# Reshaping a minibinder against a Brevibacillus SCP2 domain

The surface covered by this binder is a largely hydrophobic, mostly helical patch of methionine, phenylalanine and leucine side chains. It belongs to an SCP2 domain-containing protein from Brevibacillus, and the binder is a helical miniprotein of 88 residues.

Target sequence: MTVQETMAALADKINANPAGLEGLRAVFHFQLKDSGLFQITFSENAVSVVEGGPDEAACILEMSDSNFIKLVRGELNPTMAFMMGKLKVKGDLGLSLKLQSILQKYQ

Starting binder sequence: SSEEIDRKLEKYFERFEEFLRALGKMPGLTLSQLRNRVRKAANELFKVMAREMRKAGKSEEEIAKAGRKVRKIAREVMKEIEEEARRQ

Co-folded model of the target and the binder:
Amino acid sequence: MTVQETMAALADKINANPAGLEGLRAVFHFQLKDSGLFQITFSENAVSVVEGGPDEAACILEMSDSNFIKLVRGELNPTMAFMMGKLKVKGDLGLSLKLQSILQKYQ
Amino acid sequence: SSEEIDRKLEKYFERFEEFLRALGKMPGLTLSQLRNRVRKAANELFKVMAREMRKAGKSEEEIAKAGRKVRKIAREVMKEIEEEARRQ
């Protein structure tokens, strides 16, 4: 699956059953090595994905395209990825931890 | 190289401490749950460090010293979190 397909599938899963968001309101930027910048916006009961970064993000996640796909699939340990530098976080690291917890619910 | 591994380890220590402090600020964790997560993260980090240090030719004593530093960071951050919790 491509990054775009992975993001679309994730967004569809979340929007079909948004209870797993636990009321999250946040803007994330994902800077992916080959696919570029994507914005994911959580609105408590919904998620939207857009290419680019039209809004200010509280948390910016930088990683390779392949590591993004693994992260969404539950095939990457995000704690170890962060410590090893495979996942870089700028801004609110606590929001990154919350996001990772939410992603586990949709794997 | 020995210098490359040493710089890499310093980054591991820095990110480990940063991770632990962020974890300590998460709502909804008991102190017992936090201690368990910290211990698990420390153990996993040390496994990675030990493997890379052996690959770079570090002695077992140097590896043990790195493990002691990981555990020291974990203890110091946990102590600060526990003290902060008592003040609240």

Every structure and binding outcome here came from computational prediction, and none was measured.

In the starting model, the binder's Tyr12, Arg15 and Phe16 on helix 1 and Leu45 on helix 2 gathered around target Met83, with Arg15 also hydrogen-bonding to its backbone. Further along, binder Glu18, Phe19, Ala22 and the loop residue Met26 covered target Thr79, Phe82, Leu93 and Leu97. From helix 2, Glu44 and Val48 lay against target Met80, and Val48 also reached Met84.

## 1. M49V

The replacement M49V, in helix 2, was predicted to improve binding. Neither the methionine nor the valine made a persistent contact with the target, so the contacts do not explain the gain. This variant became the best design so far, and Val49 was carried forward.

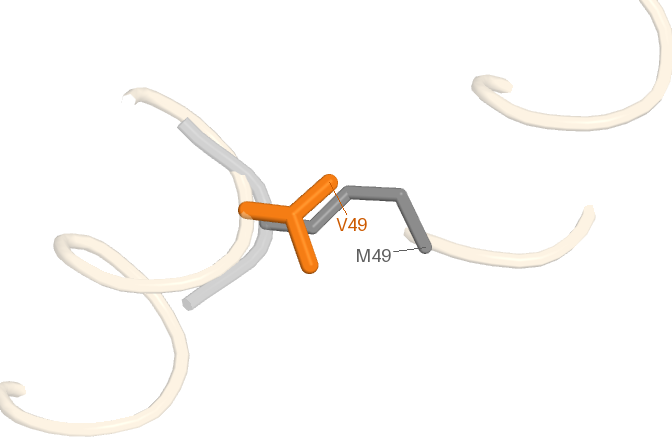
M49V, with the old side chain in gray and the new in orange; target residues, blue in close-ups, are too distant to be drawn here. In every panel, a dashed line is a polar contact in that particular model; only those that persist from model to model count as bonds in the text.

## 2. L45M

L45M, also in helix 2, was predicted to destabilize the complex severely. The methionine rested on target Met83 as the leucine had, but binder Arg15 lost its hydrogen bond to the Met83 backbone. A longer, more flexible side chain may have altered how the two helices settled around that residue. Leu45 stayed.

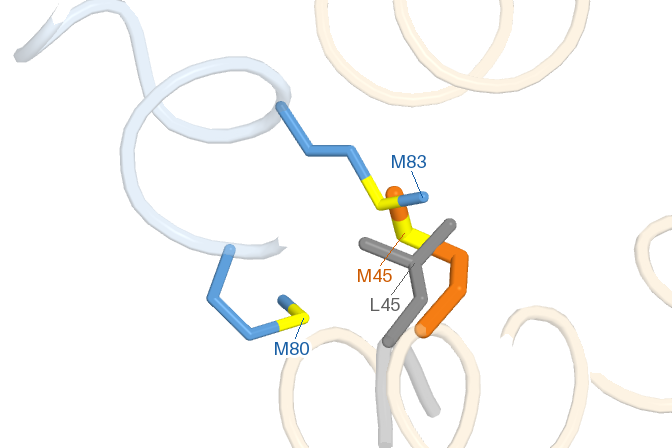
L45M beside target Met80 and Met83.

## 3. E44L/L45P

With E44L/L45P, predicted affinity was lower than for the best design so far. Leu44 only grazed target Met80, against which the glutamate had packed. Pro45 met target Met80 as well as Met83, and binder Val49 reached target Met84. Proline lacks a backbone NH and may have strained helix 2, though the two replacements cannot be judged separately. Neither was kept.

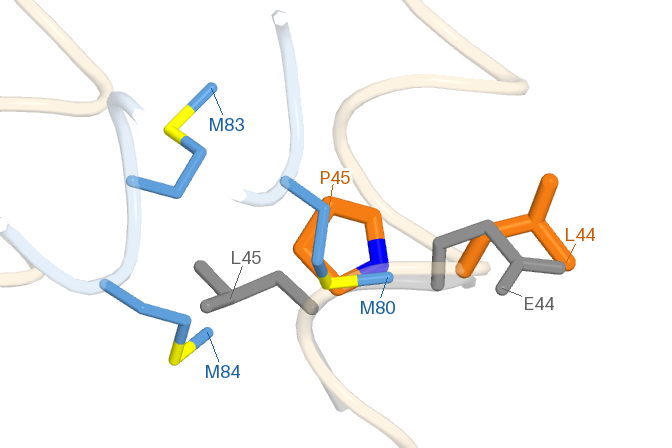
E44L/L45P with target Met80, Met83 and Met84.

## 4. R15K

In helix 1, R15K was predicted to impair binding greatly. Lysine preserved the positive charge and the packing against target Phe82 and Met83, but not the hydrogen bond to the Met83 backbone. This suggests that charge alone is insufficient, and that the reach and geometry of arginine's guanidinium group matter.

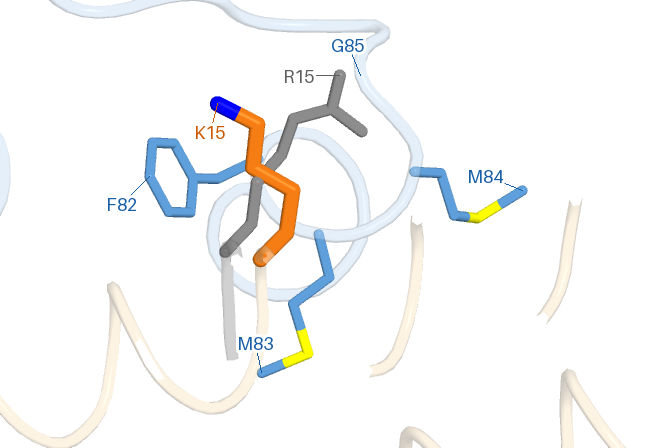
R15K near target Phe82, Met83, Met84 and Gly85.

## 5. R15L/F19Y

The helix 1 pair R15L/F19Y gave a much lower predicted affinity. Leu15 still lay against target Phe82 and Met83, but its side chain could not donate a hydrogen bond. Tyr19 gained a hydrogen bond to target Thr79 and stayed on Thr79, Phe82 and Leu97, while losing the contact Phe19 made with Met83. Losing the arginine could account for the drop, leaving tyrosine's own effect unknown.

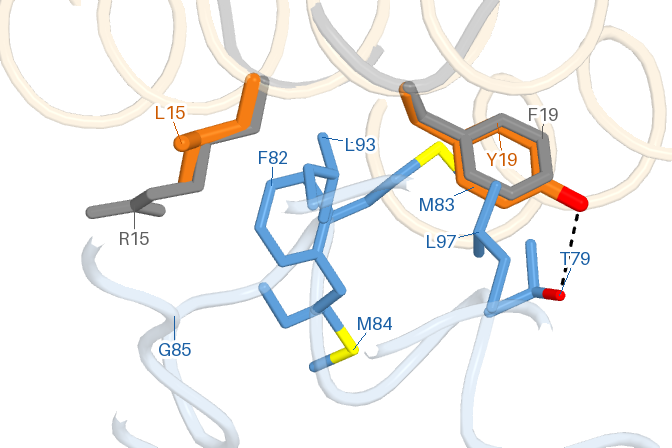
R15L/F19Y among target residues including Thr79, Phe82, Met83 and Leu97.

## 6. E52H

E52H, in helix 2, was predicted to impair binding and was set aside. Glutamate and histidine both merely brushed target Met84 at the rim of the interface. The replacement removed a negative charge and a good helix former, but the contacts offer no clear explanation.

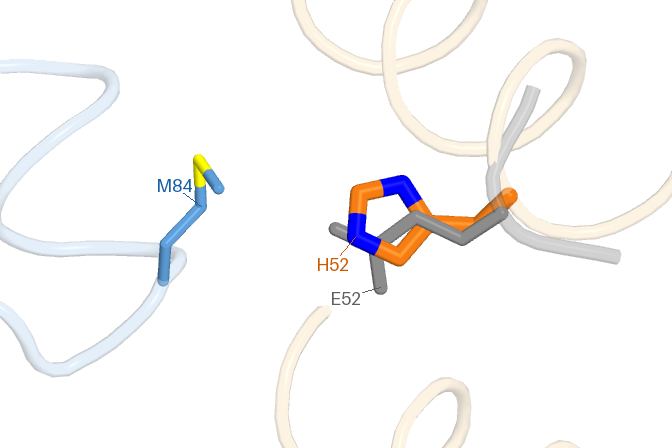
E52H next to target Met84.

## 7. R15A

R15A was predicted to destabilize the complex substantially. Even alanine remained in contact with target Phe82 and Met83, but the hydrogen bond to the backbone was gone. As with lysine, simply touching these two residues appeared to be a poor substitute for arginine's polar interaction.

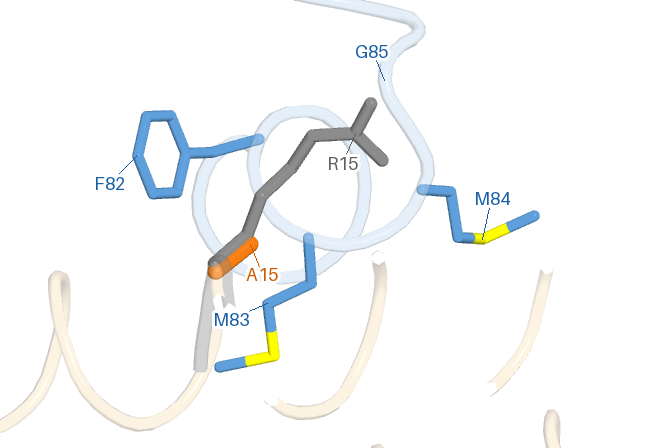
R15A alongside the target stretch from Phe82 to Gly85.

## 8. A22K/E52D

Predicted affinity was far lower for A22K/E52D, which changed one residue in each helix. Ala22 had sat on target Leu93, whereas Lys22 lay against Phe82, and Asp52 gave up the glutamate's light touch on Met84.

Other contacts shifted too. Binder Phe19 and Met26 picked up target Leu93 and Gly94, respectively, while binder Glu18 left Leu93 and Arg15 lost its hydrogen bond. A long, charged side chain in alanine's small space may have displaced the binder, although Asp52 could have contributed.

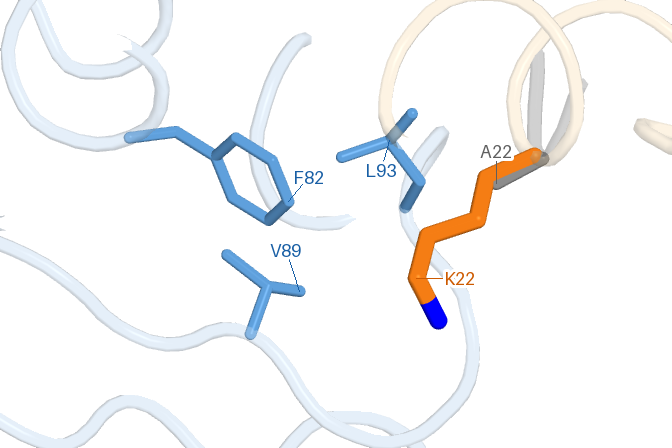
A22K with target Phe82, Val89 and Leu93, the old binder superimposed on the new pose.

## 9. R15S

R15S was predicted to impair binding by a wide margin. Serine touched only target Met83, losing both the Phe82 contact and the hydrogen bond. Its hydroxyl can be a donor, but presumably sat too close to helix 1 to reach the target backbone.

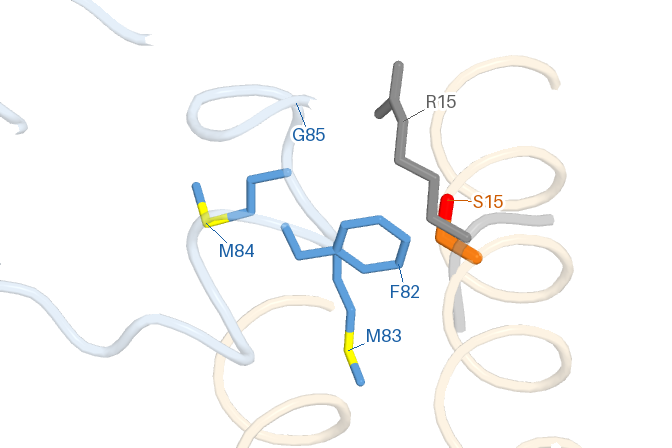
R15S with target Phe82, Met83, Met84 and Gly85.

## 10. V48E

V48E left predicted affinity essentially unchanged. The glutamate packed against target Met80 and Met84 as valine had, and binder Glu44 gained a hydrogen bond to target Asn77. This helix 2 site may be open enough for glutamate's methylene groups to meet the methionines while its charge stays in water. Val48 was retained.

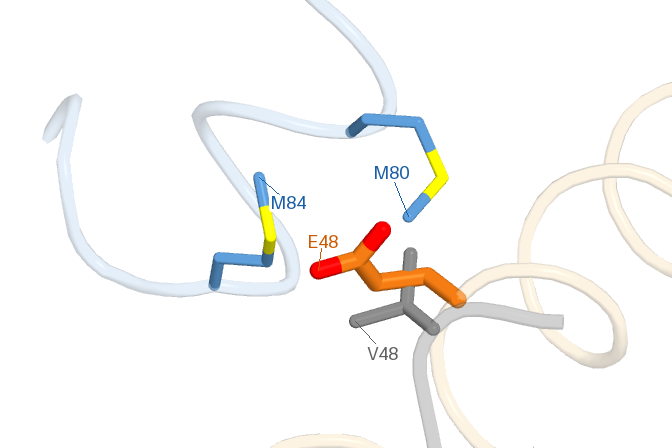
V48E beside target Met80 and Met84.

## 11. E18A

E18A, in helix 1, was predicted to stabilize the complex. The glutamate had packed against target Phe82 and Leu93, while alanine only skimmed Leu93, so the gain came with less contact. Holding a carboxylate against hydrophobic side chains probably cost more than the packing returned, and alanine also favors a helix. Ala18 joined Val49 in the best design so far.

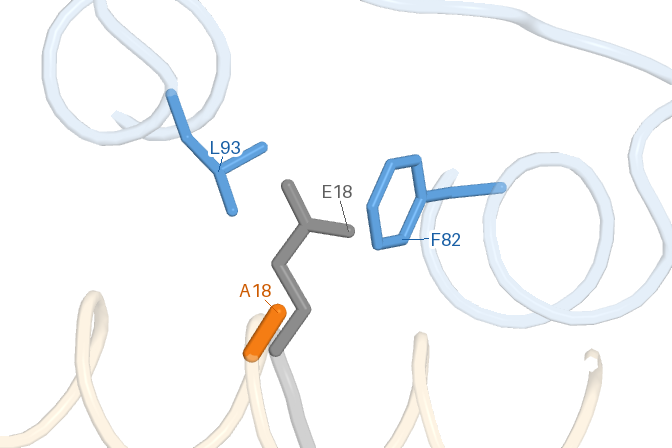
E18A facing target Phe82 and Leu93.

## 12. Y12F/E44D

Against that updated design, Y12F/E44D had a lower predicted affinity. Phe12 in helix 1 kept tyrosine's contact with target Met84, and Asp44 in helix 2 kept glutamate's with target Met80, so the contacts leave the loss unexplained. The missing hydroxyl or aspartate's weaker helix preference might have played a part. Both replacements were dropped.

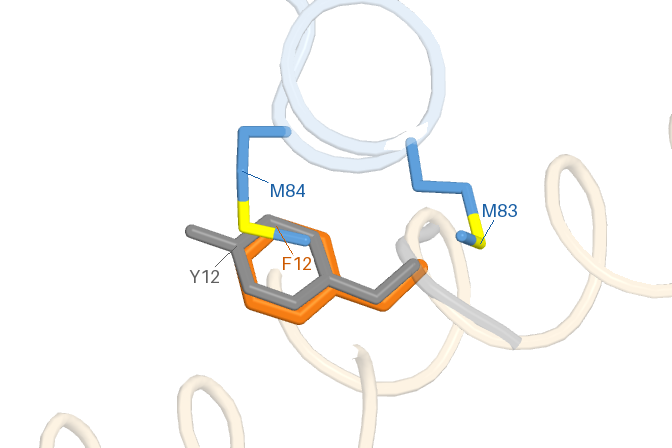
Y12F near target Met83 and Met84.

## 13. F19L/A41I

F19L/A41I was predicted to improve binding. On helix 1, Leu19 kept phenylalanine's contacts with target Thr79, Phe82 and Leu97 and added Met83. On helix 2, Ala41 had scarcely reached target Met83, whereas Ile41 packed against both it and Thr79. Binder Leu45 lost a contact with target Met80.

A smaller side chain on one helix and a larger one on the other may have fitted this patch more closely, but neither can be credited alone. Both were carried forward with Ala18 and Val49.

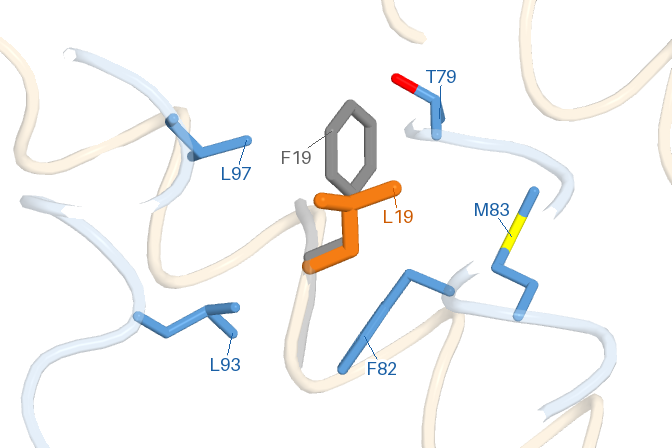
F19L among target Thr79, Phe82, Met83, Leu93 and Leu97.

## 14. R15V

For R15V, predicted affinity was much lower than for the new best design so far. The variant could not be placed reliably on the target, so its contacts are uncertain. Valine's side chain cannot reproduce arginine's hydrogen bond to target Met83, a plausible cause consistent with the other replacements here.

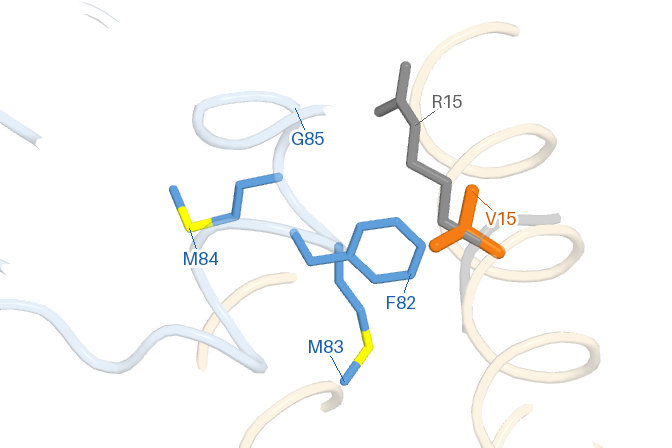
R15V and the target segment from Phe82 to Gly85.

## 15. L29Y/E44D

L29Y/E44D made no appreciable difference to predicted binding. Binder position 29, in a loop, had no lasting target contact as either leucine or tyrosine. Glu44 by now only grazed target Met80, and Asp44 lightly touched Met80 and Asn77. Both sites seemed peripheral in this design, and the pair was not adopted.

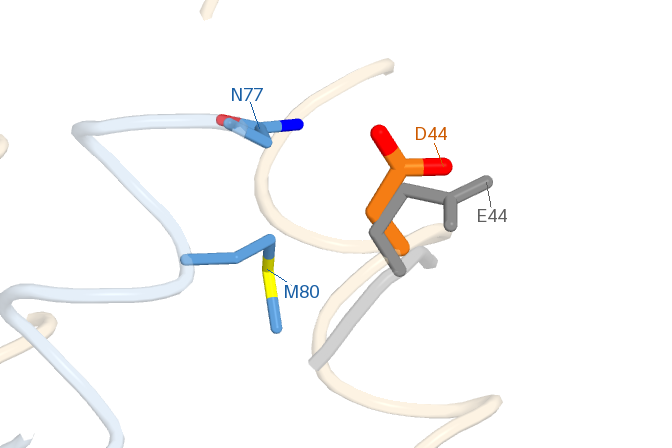
E44D near target Asn77 and Met80.

## 16. A18V/L45Y

The combination A18V/L45Y was predicted to destabilize the complex markedly. Val18, like alanine, just brushed target Leu93, and Tyr45 stayed on target Met83. Binder Tyr12 gained contact with Met83, but Ile41 lost it, and Val48 came away from target Met80. The bulky ring may have pushed helix 2 off the methionines, though a contribution from Val18 cannot be excluded.

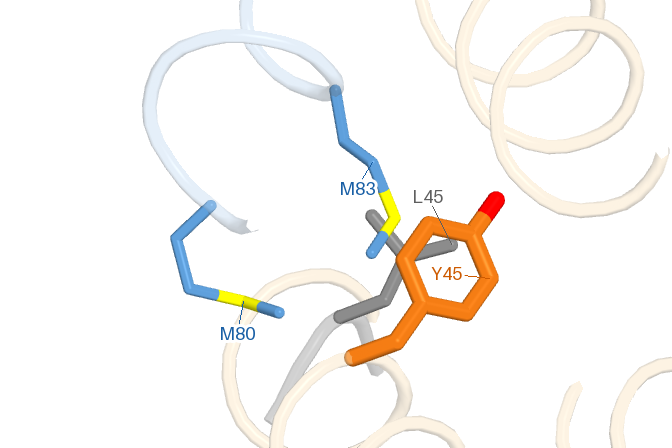
L45Y with target Met80 and Met83.

## 17. K11W

K11W, in helix 1, was predicted to impair binding sharply. The lysine had made no sustained target contact, whereas tryptophan lay against target Met84 and Gly85, and binder Tyr12 gained contact with Met83. Meanwhile, the hydrogen bond from binder Arg15 moved from the backbone of target Met83 to that of Phe82. The added packing apparently did not compensate for disturbing the arginine.

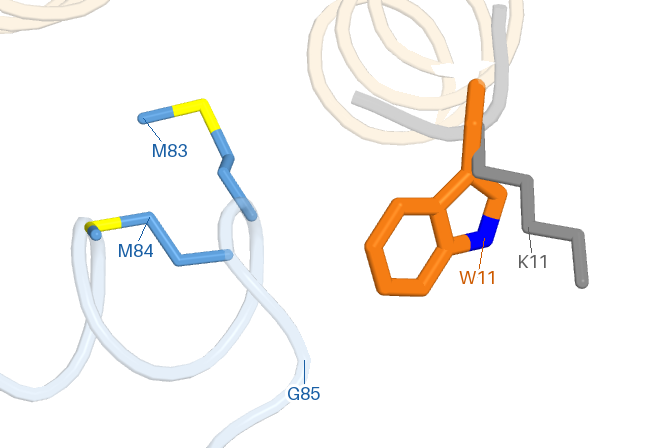
K11W beside target Met83, Met84 and Gly85.

## 18. E10A

Predicted affinity was about the same with E10A. Neither glutamate nor alanine engaged the target from this helix 1 position, unlike position 18, where the same exchange had taken a charge off the hydrophobic patch. Glu10 stayed.

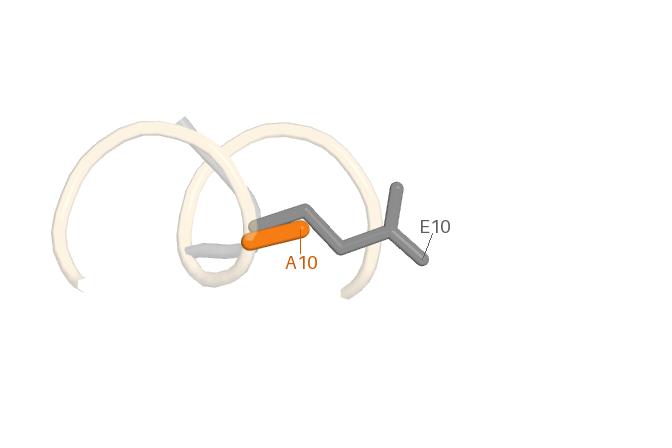
E10A, with no target residue near enough to be shown.

## 19. K40S

K40S, in helix 2, had a neutral effect on the predicted stability of the complex. Although next to binder Ile41, neither lysine nor serine held a contact with the target, probably because the position points away from it. The replacement was not kept.

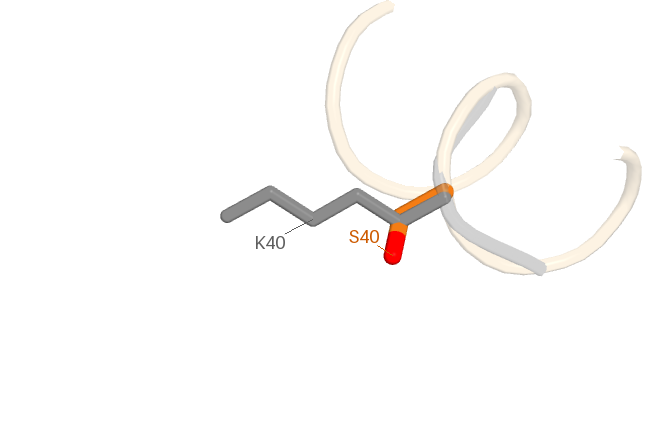
K40S, with no target residue within drawing distance.

## The final design and what the target wants

The best design overall was variant 13, which carried E18A/F19L/A41I/M49V. Its predicted affinity was far higher than that of the starting binder, and its interface was modelled with confidence.

Final binder sequence: SSEEIDRKLEKYFERFEALLRALGKMPGLTLSQLRNRVRKIANELFKVVAREMRKAGKSEEEIAKAGRKVRKIAREVMKEIEEEARRQ

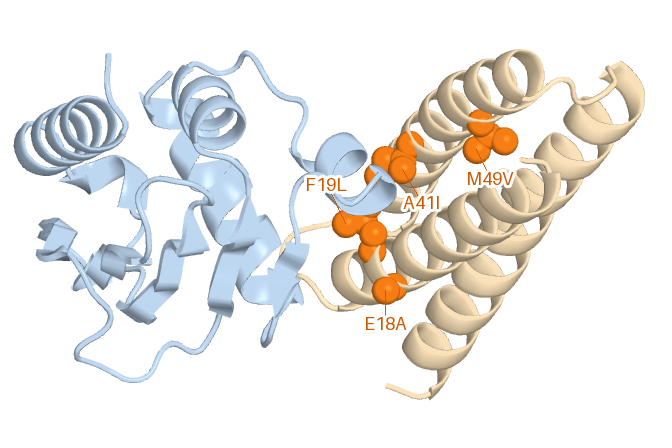
The final complex, with the target in pale blue, the binder in pale orange and side chains that differ from the start as orange spheres.

The predictions favor a hydrophobic cradle around target Met83, formed by binder Phe16, Leu19, Ile41 and Leu45, together with an arginine at position 15 hydrogen-bonded to the Met83 backbone. Every variant that replaced this arginine, or cost it that bond indirectly, had much lower predicted affinity. On one flank, binder Tyr12 and Val48 cover target Met84, with Val48 also on Met80. On the other, binder Ala22 meets target Leu93, while Leu23 and Met26 cover target Leu97.

On the binder, the predictions prefer alanine at 18, leucine at 19 paired with isoleucine at 41, and leucine at 45. They also prefer valine at 49 and glutamate at 52, for reasons the contacts do not reveal. Positions 10, 29, 40 and 48 tolerated the replacements tried. The models argue against tryptophan at 11 and methionine at 45 and, on the weaker evidence of paired replacements, against proline or tyrosine at 45 and lysine at 22. Extra contact alone did not ensure higher predicted affinity: what this surface appears to favor is closely fitting nonpolar side chains that leave the arginine's hydrogen bond undisturbed.